How a nanobody fits the strand-and-helix face of a DUF167 domain-containing protein

The binder covers a mixed surface on its target, where strands, a helix and nearby loops come together. A few exposed greasy side chains, mostly isoleucine with a leucine and a tyrosine, sit among lysines, arginines, glutamates and a glutamine. A good partner must therefore bury the greasy part and stay on good terms with the charged, polar surroundings. The target is a DUF167 domain-containing protein, and the binder is a nanobody of 113 residues, numbered sequentially along the chain. All structures and rankings here come from a structure prediction model; no assay has measured binding.

Target sequence: MKKTIEVFVKTDQPEFRIEQKEGRTIIFLRAKPENDAANRELVNELRKIYKDVKLLRGFNSKRKTLLIDE
Starting nanobody: EVQLVESGGGVVQPGGSLRLSCVASRIDFSSKAMAWYRQTPGNQRDWLATISRWGNTLYADSVKGRFTVSRDNAKNTVYLQMNSLRPEDTALYYCRDFPGPYWGQGTLVTVSS

The predicted pose of the binder on its target:
């Protein structure tokens, strides 16, 4: 089953975390603010719990749209 | 209406263990990832663990090795086994469907000597 979700990322953080604030999902990434590194960490971490994860939009933005295959 | 109801909270000594349950109703539980969070007064809710519909898990660094999330889809229930509890684990514990939007009302865990 595939669906899209919107997440907001914060880079250069001491640990990976998945937080909820004001109806938003905020994902804390260890990677530096280089978009390739942060985008890889985001996708790889979420693939630990989902069958597949792809970044659809927001490659250079804090606001990311992900395609999730559950 | 969707309901998530946490239970199993209580008072426990440091080093002790506690098992929390969250029973979901009026939701397609077996199609949902579920997550546990906790909250202390004056702070936002902190993520602890997420479990996929198939049982794959992801943990916050602060609880890896001490907490285990599990689920029983036949009972519409997600569990949090908490071992080696510390005073800083004192909080109101919430379950949630991931990534939302539903929350339980919370169950209080107090770790003190």
């Amino acid at each position: 089953m595939k669906k899209t979700i919107e997440v907001f990322v914060k880079t250069d953080q001491p640990e990976f975390r998945i937080e909820q604030k004001e109806g938003r999902t905020i994902i804390f990434l260890r990677a530096k603010p280089e978009n390739d590194a942060a985008n890889r960490e985001l996708v790889n971490e979420l693939r630990k719990i989902y069958k597949d994860v792809k970044l659809l939009r927001g490659f250079n933005s804090k606001r990311k749209t992900l395609l999730i295959d559950e | 209406e969707v309901q998530l109801v946490e239970s199993g909270g209580g008072v426990v000594q440091p080093g002790g263990s506690l098992r929390l349950s969250c029973v979901a109703s009026r939701i397609d539980f077996s199609s949902k990832a579920m997550a546990w969070y906790r909250q202390t007064p004056g702070n936002q809710r902190d993520w602890l663990a997420t479990i996929s519909r198939w049982g794959n898990t992801l943990y916050a660094d602060s609880v890896k090795g001490r907490f285990t999330v599990s689920r029983d889809n036949a009972k519409n229930t997600v569990y949090l086994q908490m071992n080696s509890l510390r005073p800083e684990d004192t909080a109101l514990y919430y379950c949630r469907d991931f990534p939302g939007p539903y929350w339980g009302q919370g169950t209080l865990v107090t770790v003190s000597s």

In the starting model, the nanobody's framework did much of the polar work. Y37 H-bonded to the target's Q20 and to the backbone of I18, W47 lay against F16, R17 and I18, and D61 formed a salt bridge with R30 although E15 was also close. From CDR2, T50, S52 and L58 touched I49 on the target's helix. From CDR3, R96 H-bonded to Q20, and F98 rested against I18 and Y50.

The first mutant carried the change F98R, in CDR3. It ranked far worse, and the parent stayed as it was. F98 had been lying against the target's I18 and Y50, whereas the model found no placement for R98 that it could trust. A likely reason is that a long, charged side chain is a poor substitute for an aromatic ring on greasy neighbors.

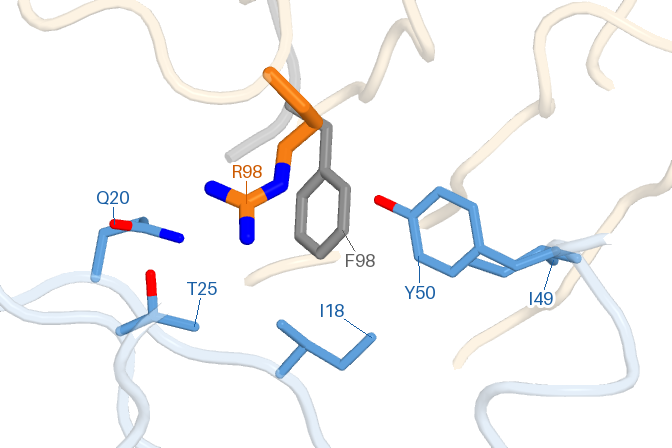
F98R, laid onto the earlier design's pose, with the old side chain gray, the new one orange and target residues including I18, I49 and Y50 blue. Throughout, dashed lines are the polar contacts of just the one model drawn; the text counts only contacts that most of the models share.

Next came R96S, two positions earlier in the same loop. This mutant outperformed the parent in silico and replaced it. R96 had contacted and H-bonded to the target's Q20, and S96 touched nothing steadily. Elsewhere, the backbones of R45 and W47 now H-bonded to those of Q20 and I18, while Y37 lost its H-bond to I18. The gain may reflect this rearrangement, since S96 itself offers no contact to explain it.

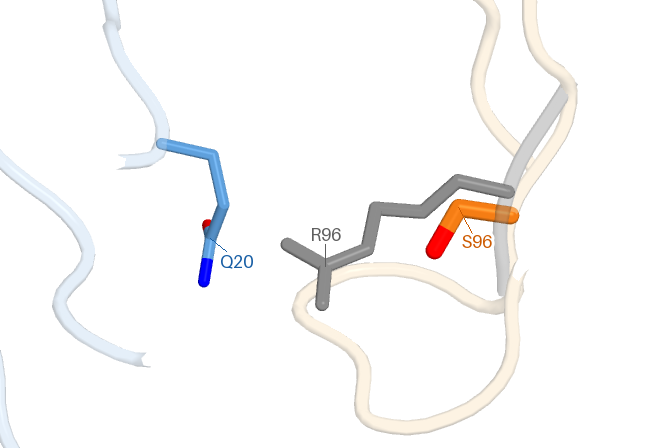
R96S, with the target's Q20 drawn.

The third mutant had P99F, again in CDR3. Its predicted binding was far stronger, and it became the parent. P99 had touched only I5 on the target; F99 reached I5, T25, L46 and Y50, and neighboring F98 also met L46. The larger, greasy ring probably suits this mostly greasy patch, and the loss of the salt bridge between D46 and the target's R17 did not cancel the benefit.

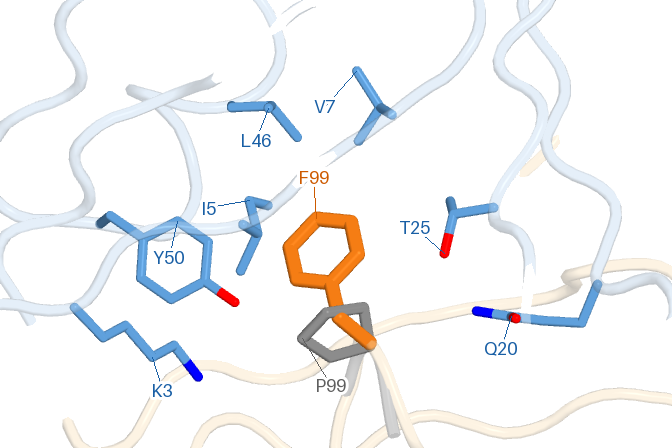
P99F, with target residues including I5, T25, L46 and Y50 drawn.

P101D changed the far end of CDR3. The mutant ranked worse, so the parent was kept. P101 had no steady contact, and D101 formed a salt bridge with the target's K3, as opposite charges would suggest. But F98 lost its contact with I49, and F99 lost T25. The new charge pair apparently did not make up for the weakened aromatic contacts.

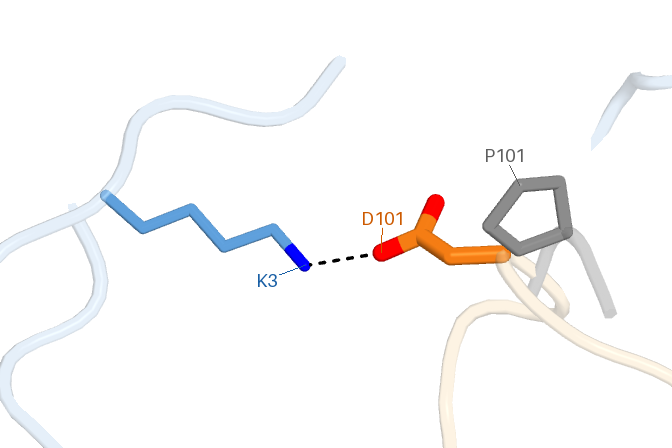
P101D, with the target's K3 drawn.

F99Y added a single hydroxyl to the ring at position 99. The mutant is expected to have much reduced affinity, and the parent stayed. Y99 H-bonded to the target's E70 and touched K3 and I5, but it gave up T25, L46 and Y50. One inference is that the polar hydroxyl drew the ring toward charged residues, at the expense of the greasy contacts.

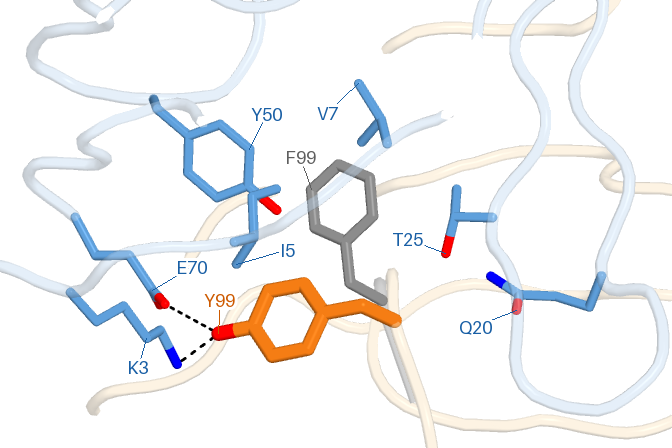
F99Y, with target residues including K3, I5, Y50 and E70 drawn.

F99D put a short, negatively charged side chain at the same position. It ranked far worse and was not carried forward. The contacts F99 had made with I5, T25, L46 and Y50 could not be replaced in any placement the model trusted. That fits the idea that a charge is unwelcome against this greasy part of the target.

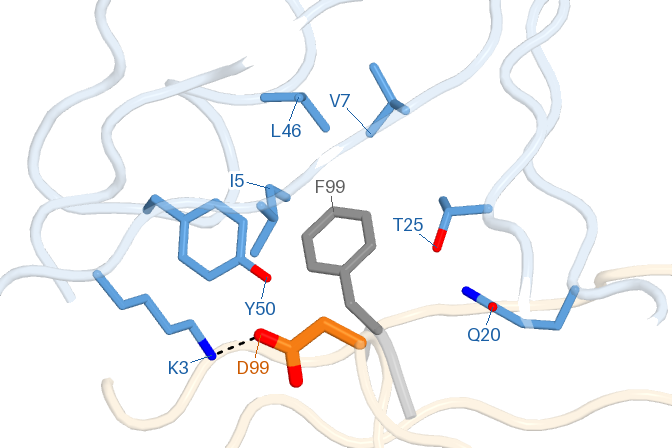
F99D, with target residues including I5, T25, L46 and Y50 drawn.

The next mutant, S52V, moved the focus to CDR2. It underperformed the parent by a wide margin in silico, and the parent stood. S52 had rested on the target's I49; V52 kept that contact and added Y50. Yet the whole pose shifted, and Y37 and Q44 lost contacts with Q20, E19 and K21. The extra bulk may have pushed the nanobody out of its earlier position, costing more than the added greasy contact returned.

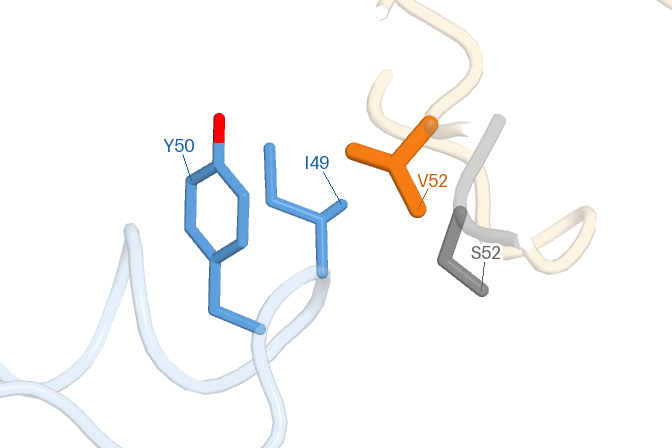
S52V, with the target's I49 and Y50 drawn.

S52E placed a longer, charged side chain at that position. Predicted binding was far weaker, and the parent remained. Serine's small contact with I49 gave way to a model without a trustworthy placement. Size and charge both changed here, so either could be to blame.

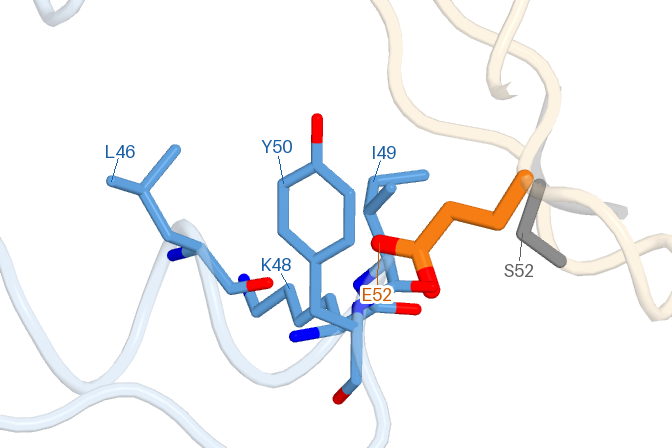
S52E, laid onto the earlier design's pose, with target residues including K48, I49 and Y50 drawn.

K32R, in CDR1, swapped one positive side chain for another. The mutant ranked level with the parent, which was kept. K32 had made only marginal contact with the target's E70, and R32 came near K3, a like charge. With so little contact at stake before the change, a neutral result is unsurprising.

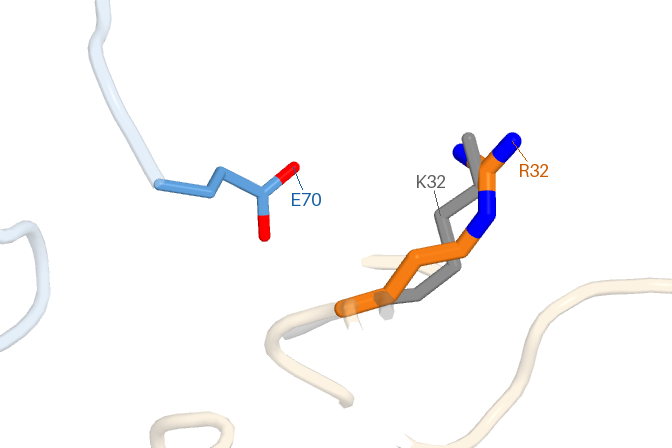
K32R, with the target's E70 drawn.

L58I, in CDR2, exchanged leucine for an isomer with its branch closer to the backbone. The mutant ranked better and became the parent. L58 had touched the target's I49; I58 touched both K48 and I49, and Q44 gained an H-bond to E19. The different branching may simply fit the helix better, as size and greasiness are nearly unchanged.

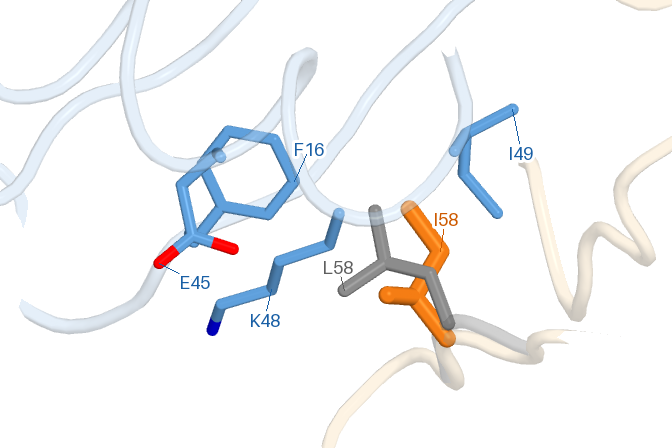
L58I, with target residues including K48 and I49 drawn.

D28I replaced a charged residue in CDR1 with a greasy one. Predicted binding was essentially unchanged, and the parent stayed. Neither side chain had a steady contact with the target. A new H-bond from the backbone of A33 to E70 brought no visible benefit. Position 28 probably lies too far out to matter much.

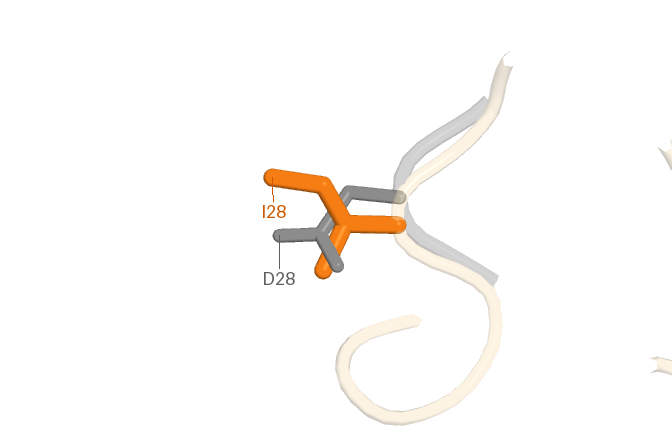
D28I, where no target residue is close enough to be drawn.

S96N returned to CDR3, at the position changed earlier from arginine. This mutant is expected to enhance affinity, and it became the parent. N96, like S96, had no steady contact of its own. The backbone of F98 gained H-bonds to the target's K3 and Y50, while its side chain lost L46. Asparagine may favor a better loop shape, but the contacts show only the neighbor's change, not its cause.

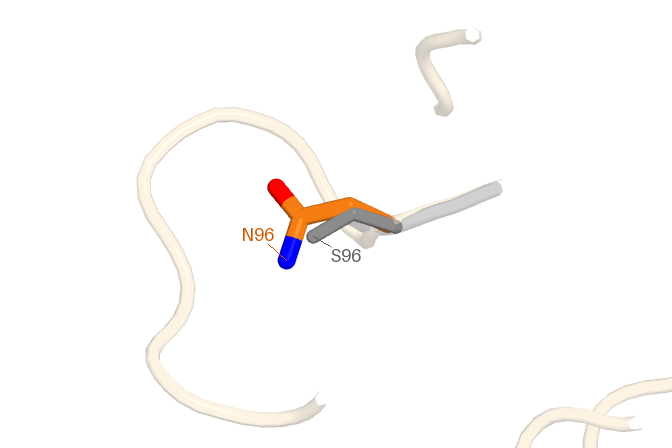
S96N, where no target residue is close enough to be drawn.

F99P put back the proline of the starting design, now in the improved parent. It ranked far worse and was dropped. F99 had been touching I5, T25, I27, L46 and Y50 on the target; P99 kept only I5. K32 also lost a salt bridge with E70, and Q44 its H-bond to E19. Proline is probably too small to cover this patch, and a regained salt bridge between D46 and R17 did not compensate.

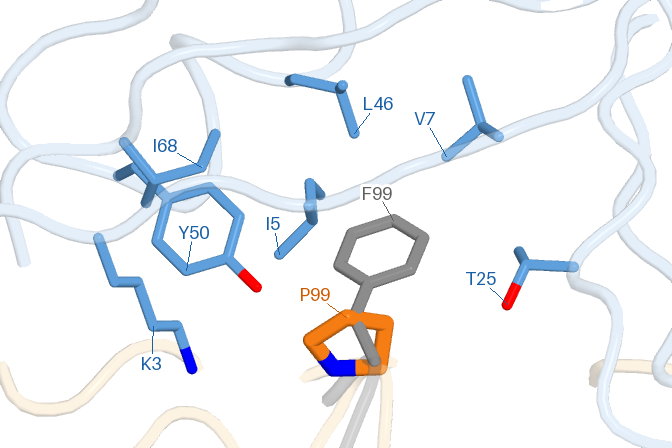
F99P, with target residues including I5, T25, L46 and Y50 drawn.

T50I made a CDR2 side chain larger and wholly greasy. The mutant's predicted binding was far weaker, so the parent was retained. Both T50 and I50 touched the target's I49, so the damage showed elsewhere: Q44 lost its H-bond to E19, and the backbone of F98 lost those to K3 and Y50. As with S52V, added bulk near I49 may have disturbed the surrounding fit.

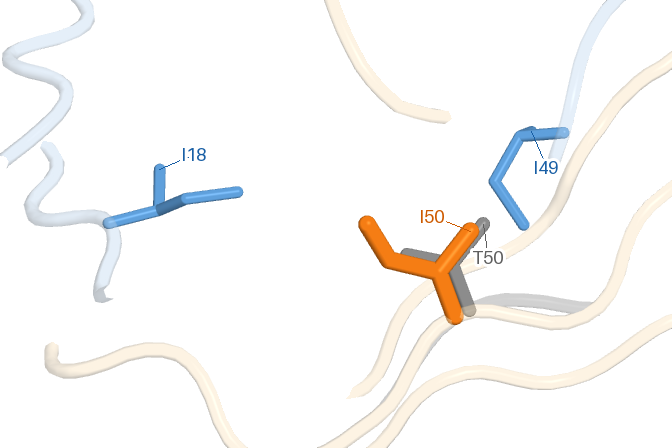
T50I, with the target's I18 and I49 drawn.

F98V kept position 98 greasy but made it smaller. The mutant ranked worse, and the parent stayed. F98 had lain against I18 and Y50, with backbone H-bonds to K3 and Y50. V98 lost all of these and kept only a backbone H-bond to Q20. Valine is probably too short to reach what the phenyl ring covered.

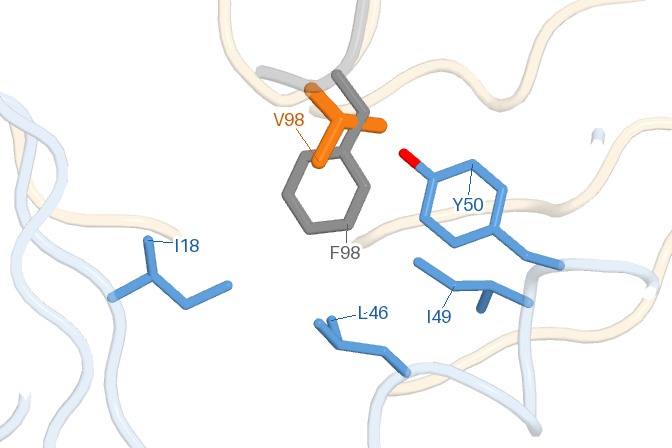
F98V, with the target's I18, L46, I49 and Y50 drawn.

T57D introduced a negative charge in CDR2. It ranked about the same, and the parent was kept. T57 had only grazed the target's I49, and D57 made no steady contact. There was little to lose at this position, which probably explains the flat result.

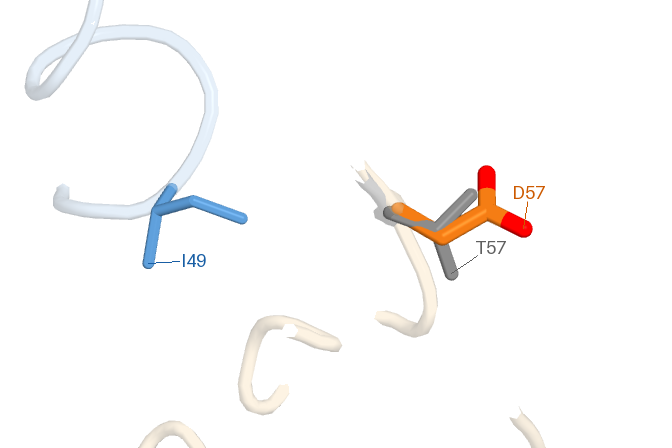
T57D, with the target's I49 drawn.

F99L tested a greasy side chain without a ring at position 99. The mutant matched the parent in silico and did not replace it. L99 kept I5, L46 and Y50 but gave up T25 and I27, while F98 picked up L46. Greasy coverage of I5, L46 and Y50 seems to matter more here than aromaticity.

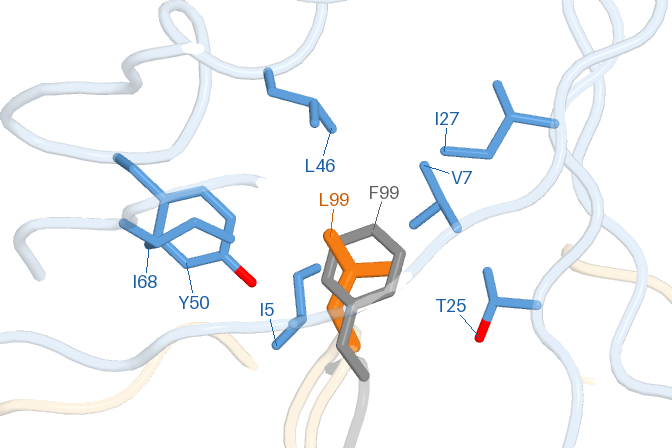
F99L, with target residues including I5, T25, I27, L46 and Y50 drawn.

R53F, in CDR2, traded a positive side chain for an aromatic one. Its predicted binding was no different from the parent's, which stood. R53 had only brushed the target's E70. F53 lay against K51, W54 reached I49, and N56 H-bonded to the backbone of K48. The contacts do not explain why these additions earned nothing.

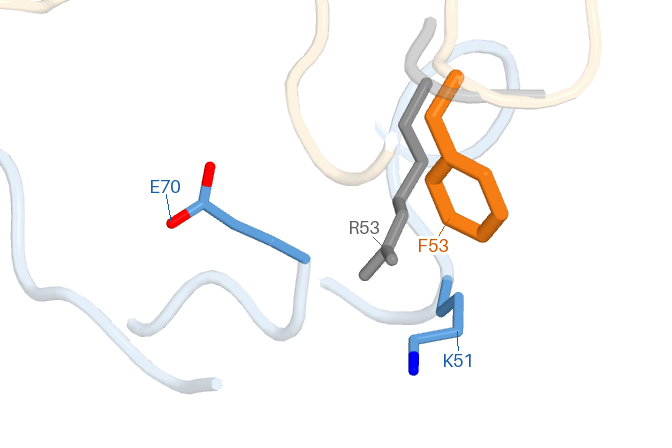
R53F, with the target's K51 and E70 drawn.

The best design was therefore the S96N mutant, which differs from the start by R96N, P99F and L58I and ranks far better than it.

Final nanobody: EVQLVESGGGVVQPGGSLRLSCVASRIDFSSKAMAWYRQTPGNQRDWLATISRWGNTIYADSVKGRFTVSRDNAKNTVYLQMNSLRPEDTALYYCNDFFGPYWGQGTLVTVSS

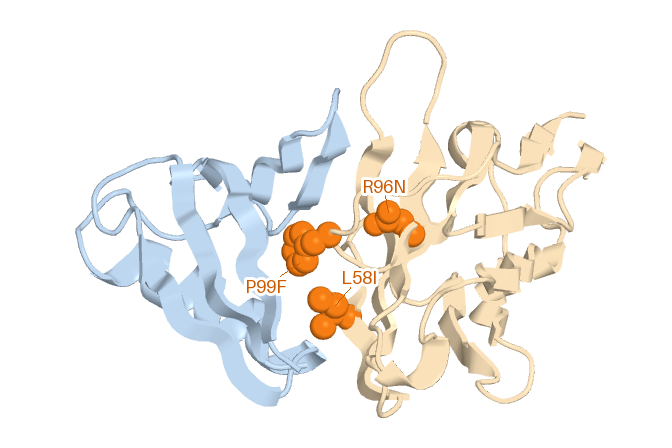
The whole final complex, with the target pale blue, the binder pale orange and the side chains that differ from the start shown as orange spheres.

For this target, the predictions favor a CDR3 that covers the greasy patch around I5, L46 and Y50. Binder position 99 carries most of that task and wants a sizeable greasy side chain: phenylalanine and leucine ranked alike, while proline, tyrosine and aspartate all fell far behind. Position 98 favors phenylalanine over valine or arginine. Position 96 did better with serine than arginine, and better still with asparagine, though neither touched the target steadily, so the reason remains open. P101 is best left alone on the one test made, even though aspartate there gained a salt bridge.

Against the helix, around I49, the predictions favor small side chains at T50 and S52 and isoleucine over leucine at position 58. Bulk added at 50 or 52 ranked far worse, even when contact with I49 survived. The single changes tried at 28, 32, 53 and 57 made little difference. The framework contacts from Y37, Q44, R45, W47 and D61 to the target's strands and loops look worth preserving, but none of those residues was itself changed. Above all, a new salt bridge or H-bond should not be bought by giving up the greasy contacts of F98 and F99.